# Designing a minibinder for an HTH araC/xylS-type domain-containing protein

The target is an HTH araC/xylS-type domain-containing protein from Bacteroidota.

Target sequence: MHYSIKVNTQQLEGALSPINKPYYFAILIDGEATFSLDFNRYSCSGQYILFLSPYQLLTWEKVEIKSMKTIQFHGDFYCIEYHKEEVACNGVLFNALFDAPYVPIQSSLFLELTQLFDKIEQLEHQQSAYDIPILKTYLQLVLALSSKEKQLINKKQKTSGLFLEDIVSFQEMLEEHFMESRAVAFYAEQYHLSVDVFSKKVRKHYGKTPSKLIQERLILEAKKQLHLTYKSVKEIAKILGFEDEFYFSRYFKKEVGVSPKIFREQVGISVVAKKSME

Starting binder: DEDEEFKRMVDAASDLMKSGYLEAAEYLLKEYKKEMKLTEKQEAIIQFLQKIVKIAMKNGGNYIELFKI

The two are predicted to dock like this:
Amino acid sequence: MHYSIKVNTQQLEGALSPINKPYYFAILIDGEATFSLDFNRYSCSGQYILFLSPYQLLTWEKVEIKSMKTIQFHGDFYCIEYHKEEVACNGVLFNALFDAPYVPIQSSLFLELTQLFDKIEQLEHQQSAYDIPILKTYLQLVLALSSKEKQLINKKQKTSGLFLEDIVSFQEMLEEHFMESRAVAFYAEQYHLSVDVFSKKVRKHYGKTPSKLIQERLILEAKKQLHLTYKSVKEIAKILGFEDEFYFSRYFKKEVGVSPKIFREQVGISVVAKKSME
Amino acid sequence: DEDEEFKRMVDAASDLMKSGYLEAAEYLLKEYKKEMKLTEKQEAIIQFLQKIVKIAMKNGGNYIELFKI
């Protein structure tokens, strides 16, 4: 049981270490970086905040940063699903498969977020259990301000007409069918396209192949079931359409870096699962 | 000591209210009261602050949507 939140300020020289850990991360950056998140490559400049959920793999390629501050927290400290009525960040900041994993932010918000990161850092040095409600409040505010900014950016993109193509509906199509079919051909057929043409359109629009998006959605569901329920690995495998628990475990480990059992042990079972059994 | 810890909570709530983050202040006061053992004096102070936050919200403190993004 991990009852902590940490803030780290990165020194500006030296190589940045990869991240593949059982924590959530919010990384506030001023500078230029090229990085990979779960083997998807991104390039960013200016001021932005990057989000990771447990056991995502972050690796750095080119980095020229002016500043970097990182919040790291465990799901036992703050459960984003339990607090979804207070802050709608799941699927917006964390686990946003069809969007970039970062939010570009303007100078005034960057300053405000920096001040919140600094307040969390100062309180964590006190190491008092009486400060936990304050720490949760500041973290929650960081998430809320970031979610609001990302949603404003997404609204501007929608009103600009960037979402008028038929392929935009693939996100909804995948959500409706990912448990019943993993075949790219199934989805391509819905658009009356060959697999090759369909795959090129999806990659052009989303920056990821349909195969990758299907895989990521399936892994995300597995992670949710492991964290939000008491279902066994065998039950989860069956729900996700795997006939063999051992094949599912290998599939999961290949993509996540750890077995489903280890994932659950390290990430923990959410209070949401406990309340659902009441 | 105990007075310093409670003072940090009061200062945080005050700063949130001054910055216009009224729903965050409300959350902090509710969570602190729920999770911490309070003296009678401390509980009275939190109840007073909770009333101030509610009044500010009714008088047009406009951060309700911040927590519902």

All structures and binding outcomes here are computed, and none comes from an experiment.

## 1. Y27->I, L28->V, E31->K and I69->V

In the binder's second helix, Y27 hydrogen-bonds to target H83 and lies against T137 and Q140, L28 covers target P133, I134 and T137, and E31 meets P133. The binder's terminal I69 grazes target A144.

The variant is predicted to bind far worse, with no reliable placement on the target. Shorter, β-branched side chains at 27 and 28 may leave the contact surface underfilled.

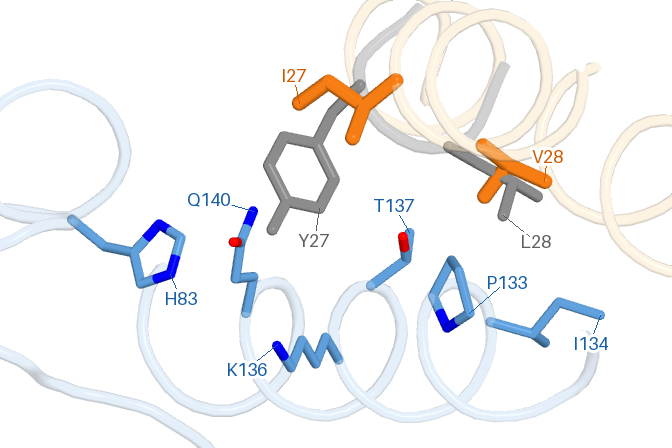
Y27->I and L28->V near target H83, P133, I134 and T137, with old side chains gray, new ones orange and target residues blue. These views use one predicted model apiece and draw its polar contacts as dashes; only those that persist from model to model count as bonds in the text.

## 2. L28->P and F67->Y

Binder L28 sits within the interface, whereas F67, in the tail, has no lasting target contact.

The modelled interaction gets much weaker, and the binding arrangement is uncertain. Proline lacks a backbone NH and probably distorts the second helix, though its effect is not isolated.

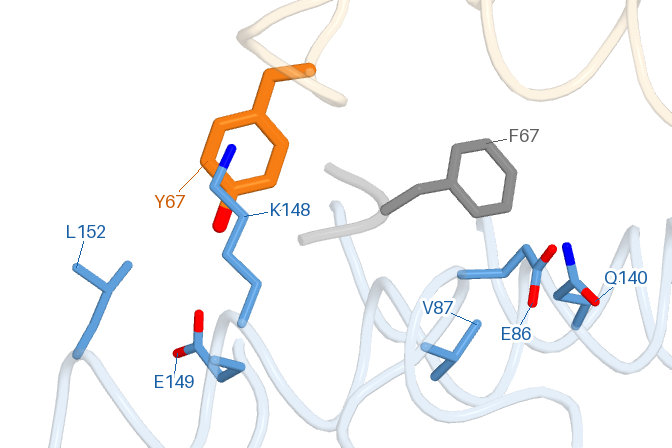
F67->Y near target E86, V87 and K148, with the variant overlaid on the earlier design's pose.

## 3. A12->P

A12, in the binder's first helix, rests against target I134.

This replacement alone is predicted to impair binding severely, leaving no dependable pose. Proline likely disrupts the helix just where it approaches the target.

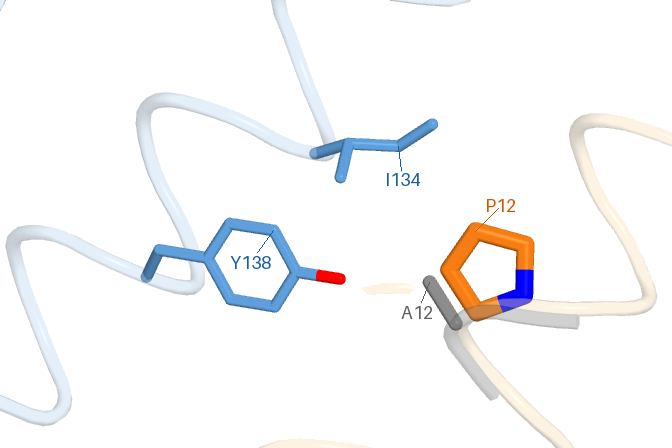
A12->P beside target I134 and Y138.

## 4. E5->W, A24->L, L28->I and Y32->H

Binder E5 hydrogen-bonds to target S128 and leans on Y130. In the binder's second helix, A24 brushes target T137, while L28 and Y32 both meet target P133.

Predicted binding is far worse, and no convincing complex forms. Added bulk at 5 and 24 or altered packing around the target proline could be responsible.

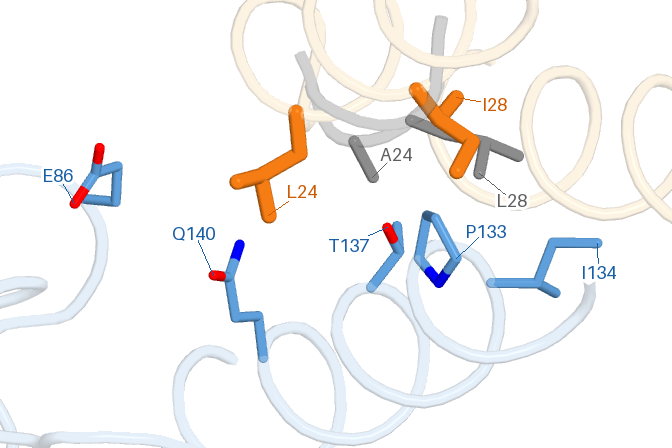
L28->I and A24->L near target E86, P133, I134, T137 and Q140.

## 5. D1->S

The binder's N-terminal D1 makes no persistent contact with the target.

The modelled interaction gets stronger, and this variant becomes the working design. Serine also stays clear of the target, although binder E5 now packs against target S128. Trimming the charge of a very acidic terminus may help, but the contacts offer little explanation.

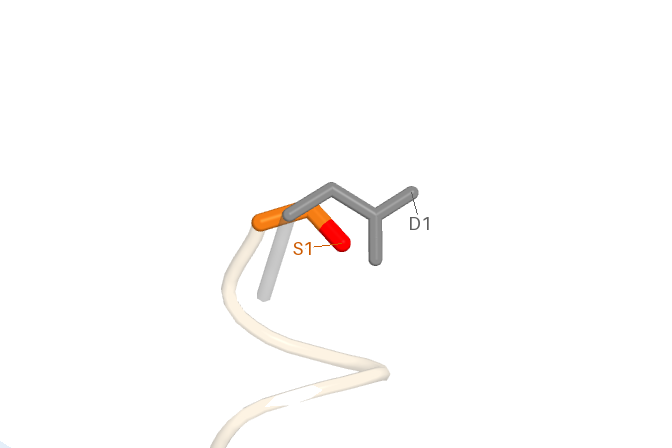
D1->S, with no target residue close enough to show.

## 6. E5->V, L16->W, Y27->S and F67->K

In the working design, E5 engages target S128 and Y130, and Y27 lies against target E86, T137 and Q140. Binder L16 lightly touches target T137, Y138 and L141, while F67 has no steady partner.

Together the replacements are predicted to weaken binding greatly, and the pose becomes unreliable. Serine gives up a broad ring surface, and tryptophan may crowd the first helix.

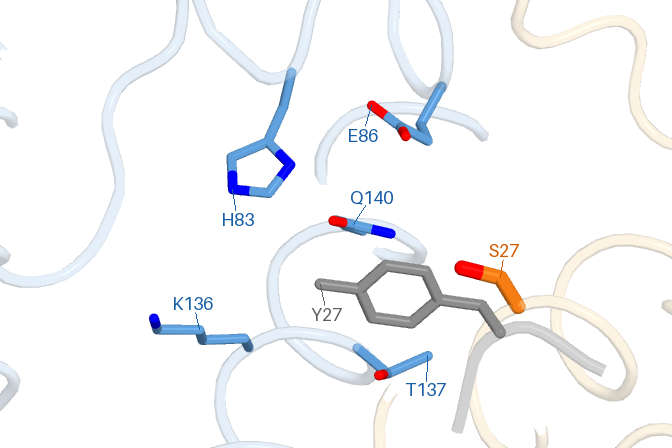
Y27->S near target H83, E86, K136, T137 and Q140.

## 7. M9->V and E31->G

Binder M9, in the first helix, contacts target I134, and binder E31 only skims target P133.

This pair is predicted to bind worse. Valine still reaches target I134, but glycine has no stable contact. Binder A24 gains target L141, while E5 loses its packing on target S128 and Y27 leaves target E86. Both new residues favor helices less, which may loosen the scaffold.

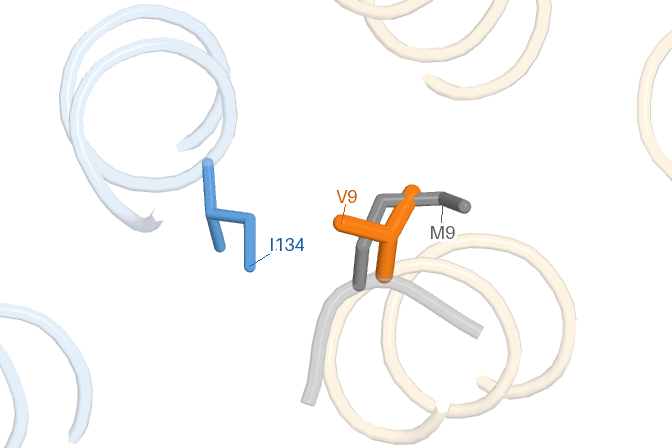
M9->V beside target I134.

## 8. E2->L, A24->H, E31->D and L66->Q

Binder E2, A24 and E31 graze target Y130, T137 and P133, respectively. Binder L66 has no regular contact.

The modelled interaction gets much weaker. Yet L2 now packs against target Y130 and H24 against target L141, while D31 and Q66 change little and binder Y27 loses target E86. Histidine may be too bulky at 24, but the contacts do not clearly explain the loss.

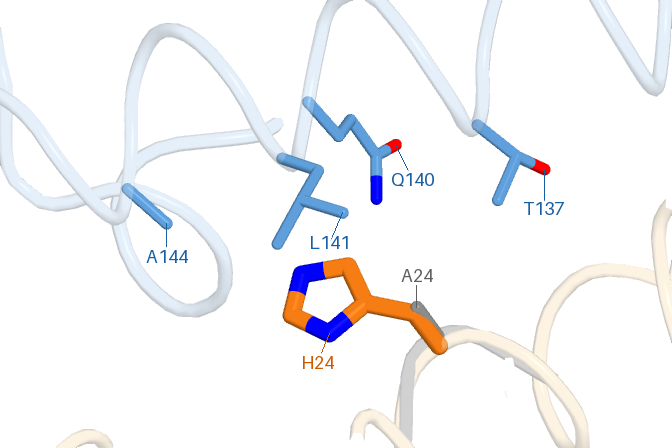
A24->H near target T137, Q140, L141 and A144.

## 9. Y21->H and Y27->F

Y21, in the loop between the binder's first two helices, hydrogen-bonds to target E112 and covers L141 and L145. Binder Y27 meets target E86, T137 and Q140.

The pair is predicted to improve binding and is carried forward. Histidine preserves the hydrogen bond and the leucine contacts. F27 keeps target T137 and Q140 and exchanges E86 for H83 and K136. Binder A24 settles against target L141, while E5 loses its packing on target S128. The smaller side chains may seat more closely, though neither can be credited alone.

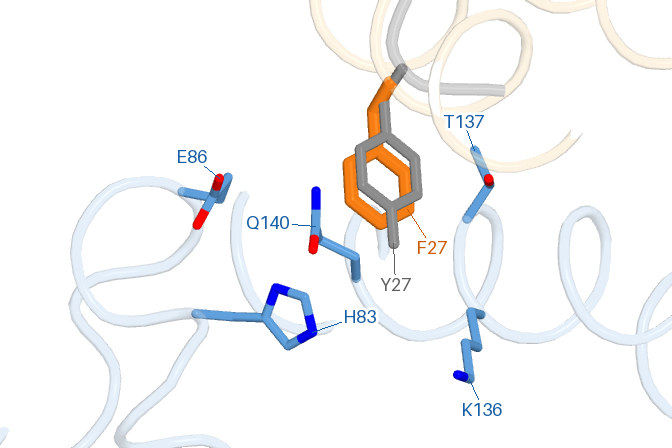
Y27->F among target H83, E86, K136, T137 and Q140.

## 10. E2->A, E5->G, E35->N and M36->F

Binder E2 brushes target Y130, and E5 contacts it while hydrogen-bonding to target S128. Binder E35 grazes target P133, and M36, just beyond the second helix, touches target Y130 and P133.

The variant is predicted to bind better and becomes the working design. F36 adds target A129 to methionine's contacts, and A2 packs against target Y130. G5 gives up the hydrogen bond, and N35 has no steady contact. An aromatic ring plausibly suits this tyrosine and proline surface, and removing acidic residues may ease repulsion from target D131.

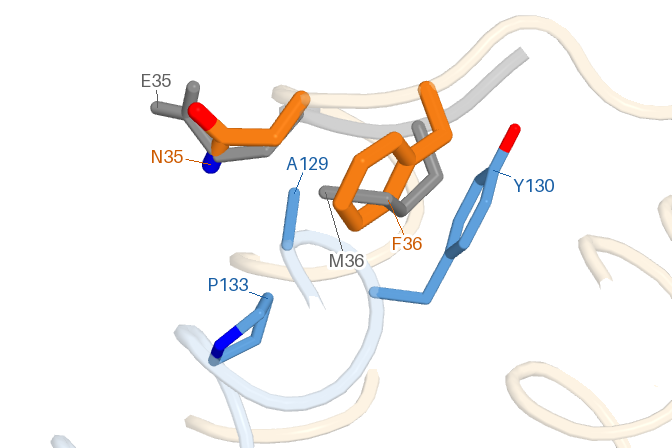
M36->F and E35->N near target A129, Y130 and P133.

## 11. A2->R, R8->E, M9->F and F36->M

Binder R8 forms a salt bridge with target D131, and M9 contacts target I134. Binder A2 and F36 both meet target Y130.

These changes are predicted to impair binding sharply. E8 puts a negative charge beside target D131, a likely source of repulsion. R2 retains target Y130, but F9 scarcely touches target I134, M36 loses target A129, and binder L16 loses its packing on target Y138.

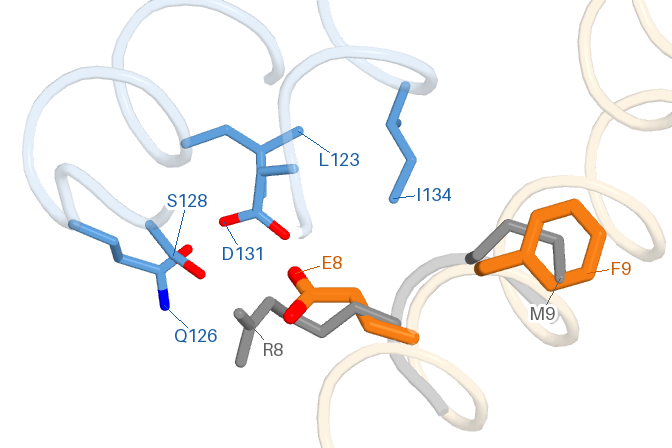
R8->E and M9->F near target Q126, S128, D131 and I134.

## 12. D15->N and L28->N

Binder D15 has no consistent target contact, while L28 spans target P133, I134 and T137.

The modelled interaction gets weaker. N15 remains unengaged and N28 keeps only target T137, although binder E31 gains packing on target K136. A short polar amide is probably a poor cover for this largely nonpolar patch.

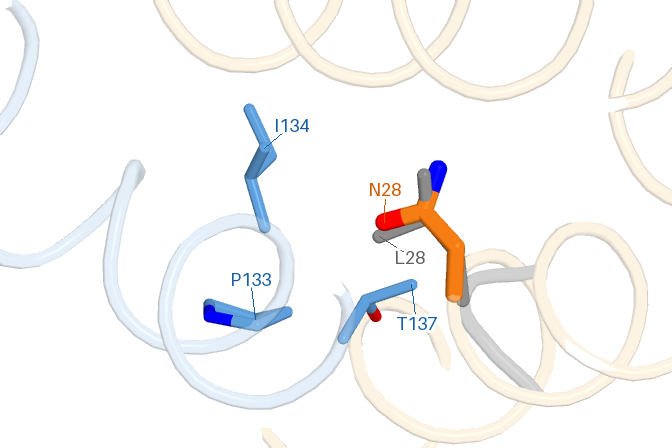
L28->N beside target P133, I134 and T137.

## 13. A2->Q, L16->V, L28->F and F36->M

Binder A2 rests on target Y130 and L16 on target Y138. Binder L28 and F36 flank target P133.

The variant is predicted to bind much worse and finds no trustworthy pose. Phenylalanine may overfill position 28, while the replacements at 16 and 36 remove packing surface.

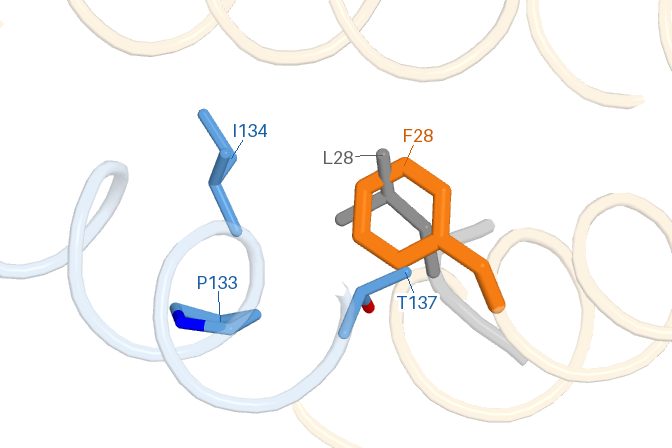
L28->F beside target P133, I134 and T137.

## 14. E43->M and I46->H

Both residues lie in the binder's third helix, without sustained target contact.

Predicted binding is essentially unchanged, and the working design stays as it is. Neither new side chain engages the target, which probably explains the tolerance.

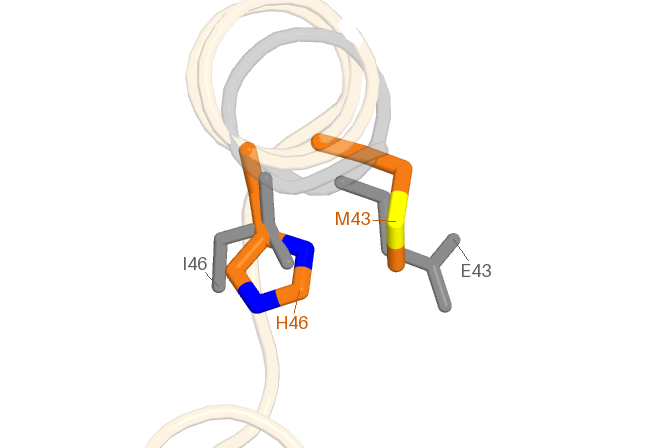
E43->M and I46->H, with no target residue near enough to draw.

## 15. L28->M and Y32->L

Binder L28 and Y32, one helical turn apart, share target P133.

The pair is predicted to weaken binding substantially. M28 nevertheless keeps leucine's partners, and L32 reaches target Y130 as well as P133. Binder F6 gains target Y130, while A2 loses it and L16 loses target Y138. Removing the ring at 32 may shift the helices, since similar contacts need not mean an equally good fit.

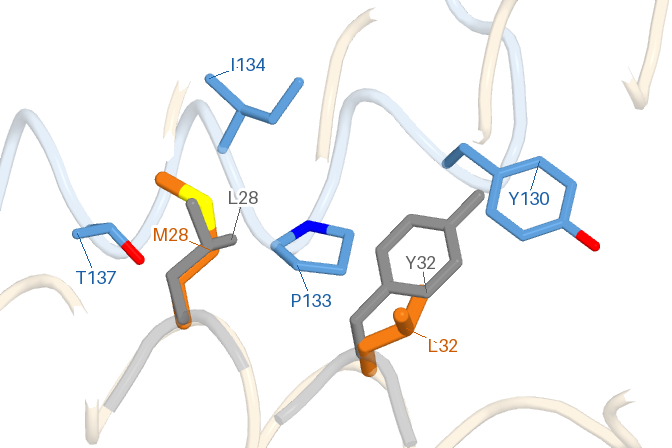
L28->M and Y32->L near target Y130, P133, I134 and T137.

## 16. A2->D, L16->V, A24->L and F36->M

Binder A2, L16 and A24 lie against target Y130, Y138 and L141, respectively. Binder F36 covers target A129, Y130 and P133.

The modelled interaction gets far weaker. D2 disengages, V16 only grazes target T137 and L141, M36 keeps just target Y130, and L24 turns to target E86 and Q140. Binder A12 moves from target I134 to Y138, which binder D15 now hydrogen-bonds. Binder H21 loses its bond to target E112, and F27 loses target T137. The larger residue at 24 may be pushing the binder out of register.

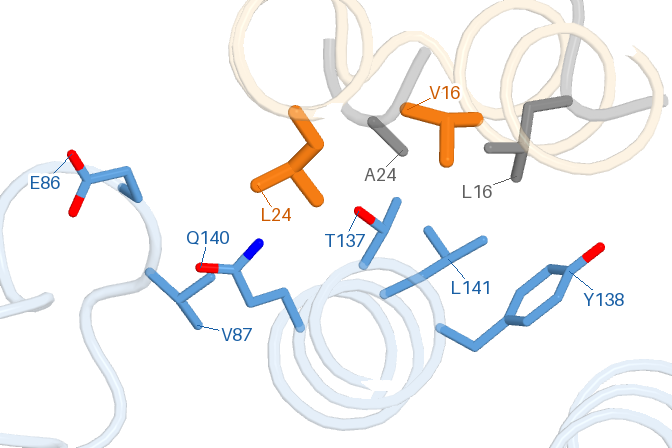
A24->L and L16->V near target E86, T137, Y138, Q140 and L141.

## 17. H21->N and L28->Q

Binder H21 hydrogen-bonds to target E112 and contacts L141 and L145. Binder L28 covers target P133, I134 and T137.

The variant is predicted to bind far worse. N21 retains only target L141, Q28 loses target P133, and binder L16 loses target Y138, although E31 gains packing on target K136. The amides apparently reproduce neither the ring's reach nor leucine's nonpolar fit.

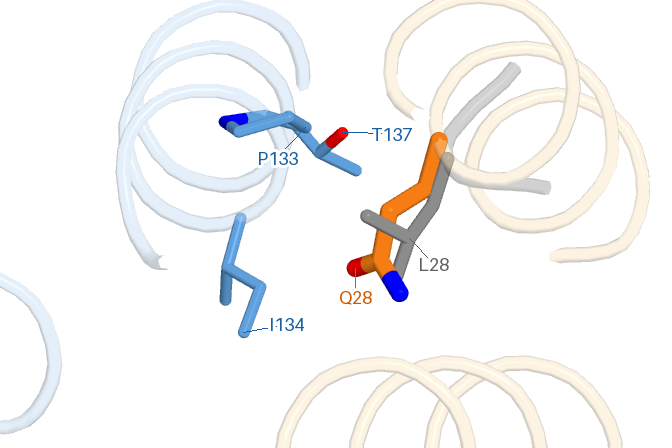
L28->Q beside target P133, I134 and T137.

## The resulting design and what the target favors

The best design is variant 10, which carries D1->S, E2->A, E5->G, Y21->H, Y27->F, E35->N and M36->F. It has a confidently modelled interface and is predicted to bind far better than the starting binder.

Final binder: SADEGFKRMVDAASDLMKSGHLEAAEFLLKEYKKNFKLTEKQEAIIQFLQKIVKIAMKNGGNYIELFKI

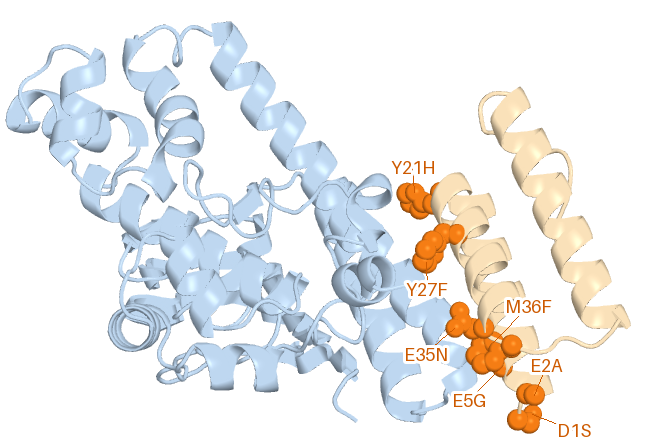
The final complex, with the target pale blue, the binder pale orange and side chains that differ from the start shown as orange spheres.

The predictions favor nonpolar coverage of target P133, I134 and T137 by binder M9, A12, L28 and Y32. Every variant that replaces L28 is predicted to bind worse, though each also carries other changes. Around this center, the preferred design has leucine at 16 against target Y138, alanine at 24 against target L141, and phenylalanines at 27, by target H83, K136, T137 and Q140, and at 36, by target A129, Y130 and P133.

Polar contacts complete the modelled interface. Binder R8 pairs with target D131 and binder E31 with target K136, while the ring of binder H21 hydrogen-bonds to target E112 and covers target L141 and L145.

The predictions argue against proline in the contacting helices and, more tentatively because the replacements came in groups, against negative charge at 8, bulk at 24, polar residues at 28 and loss of the rings at 21, 27, 32 and 36.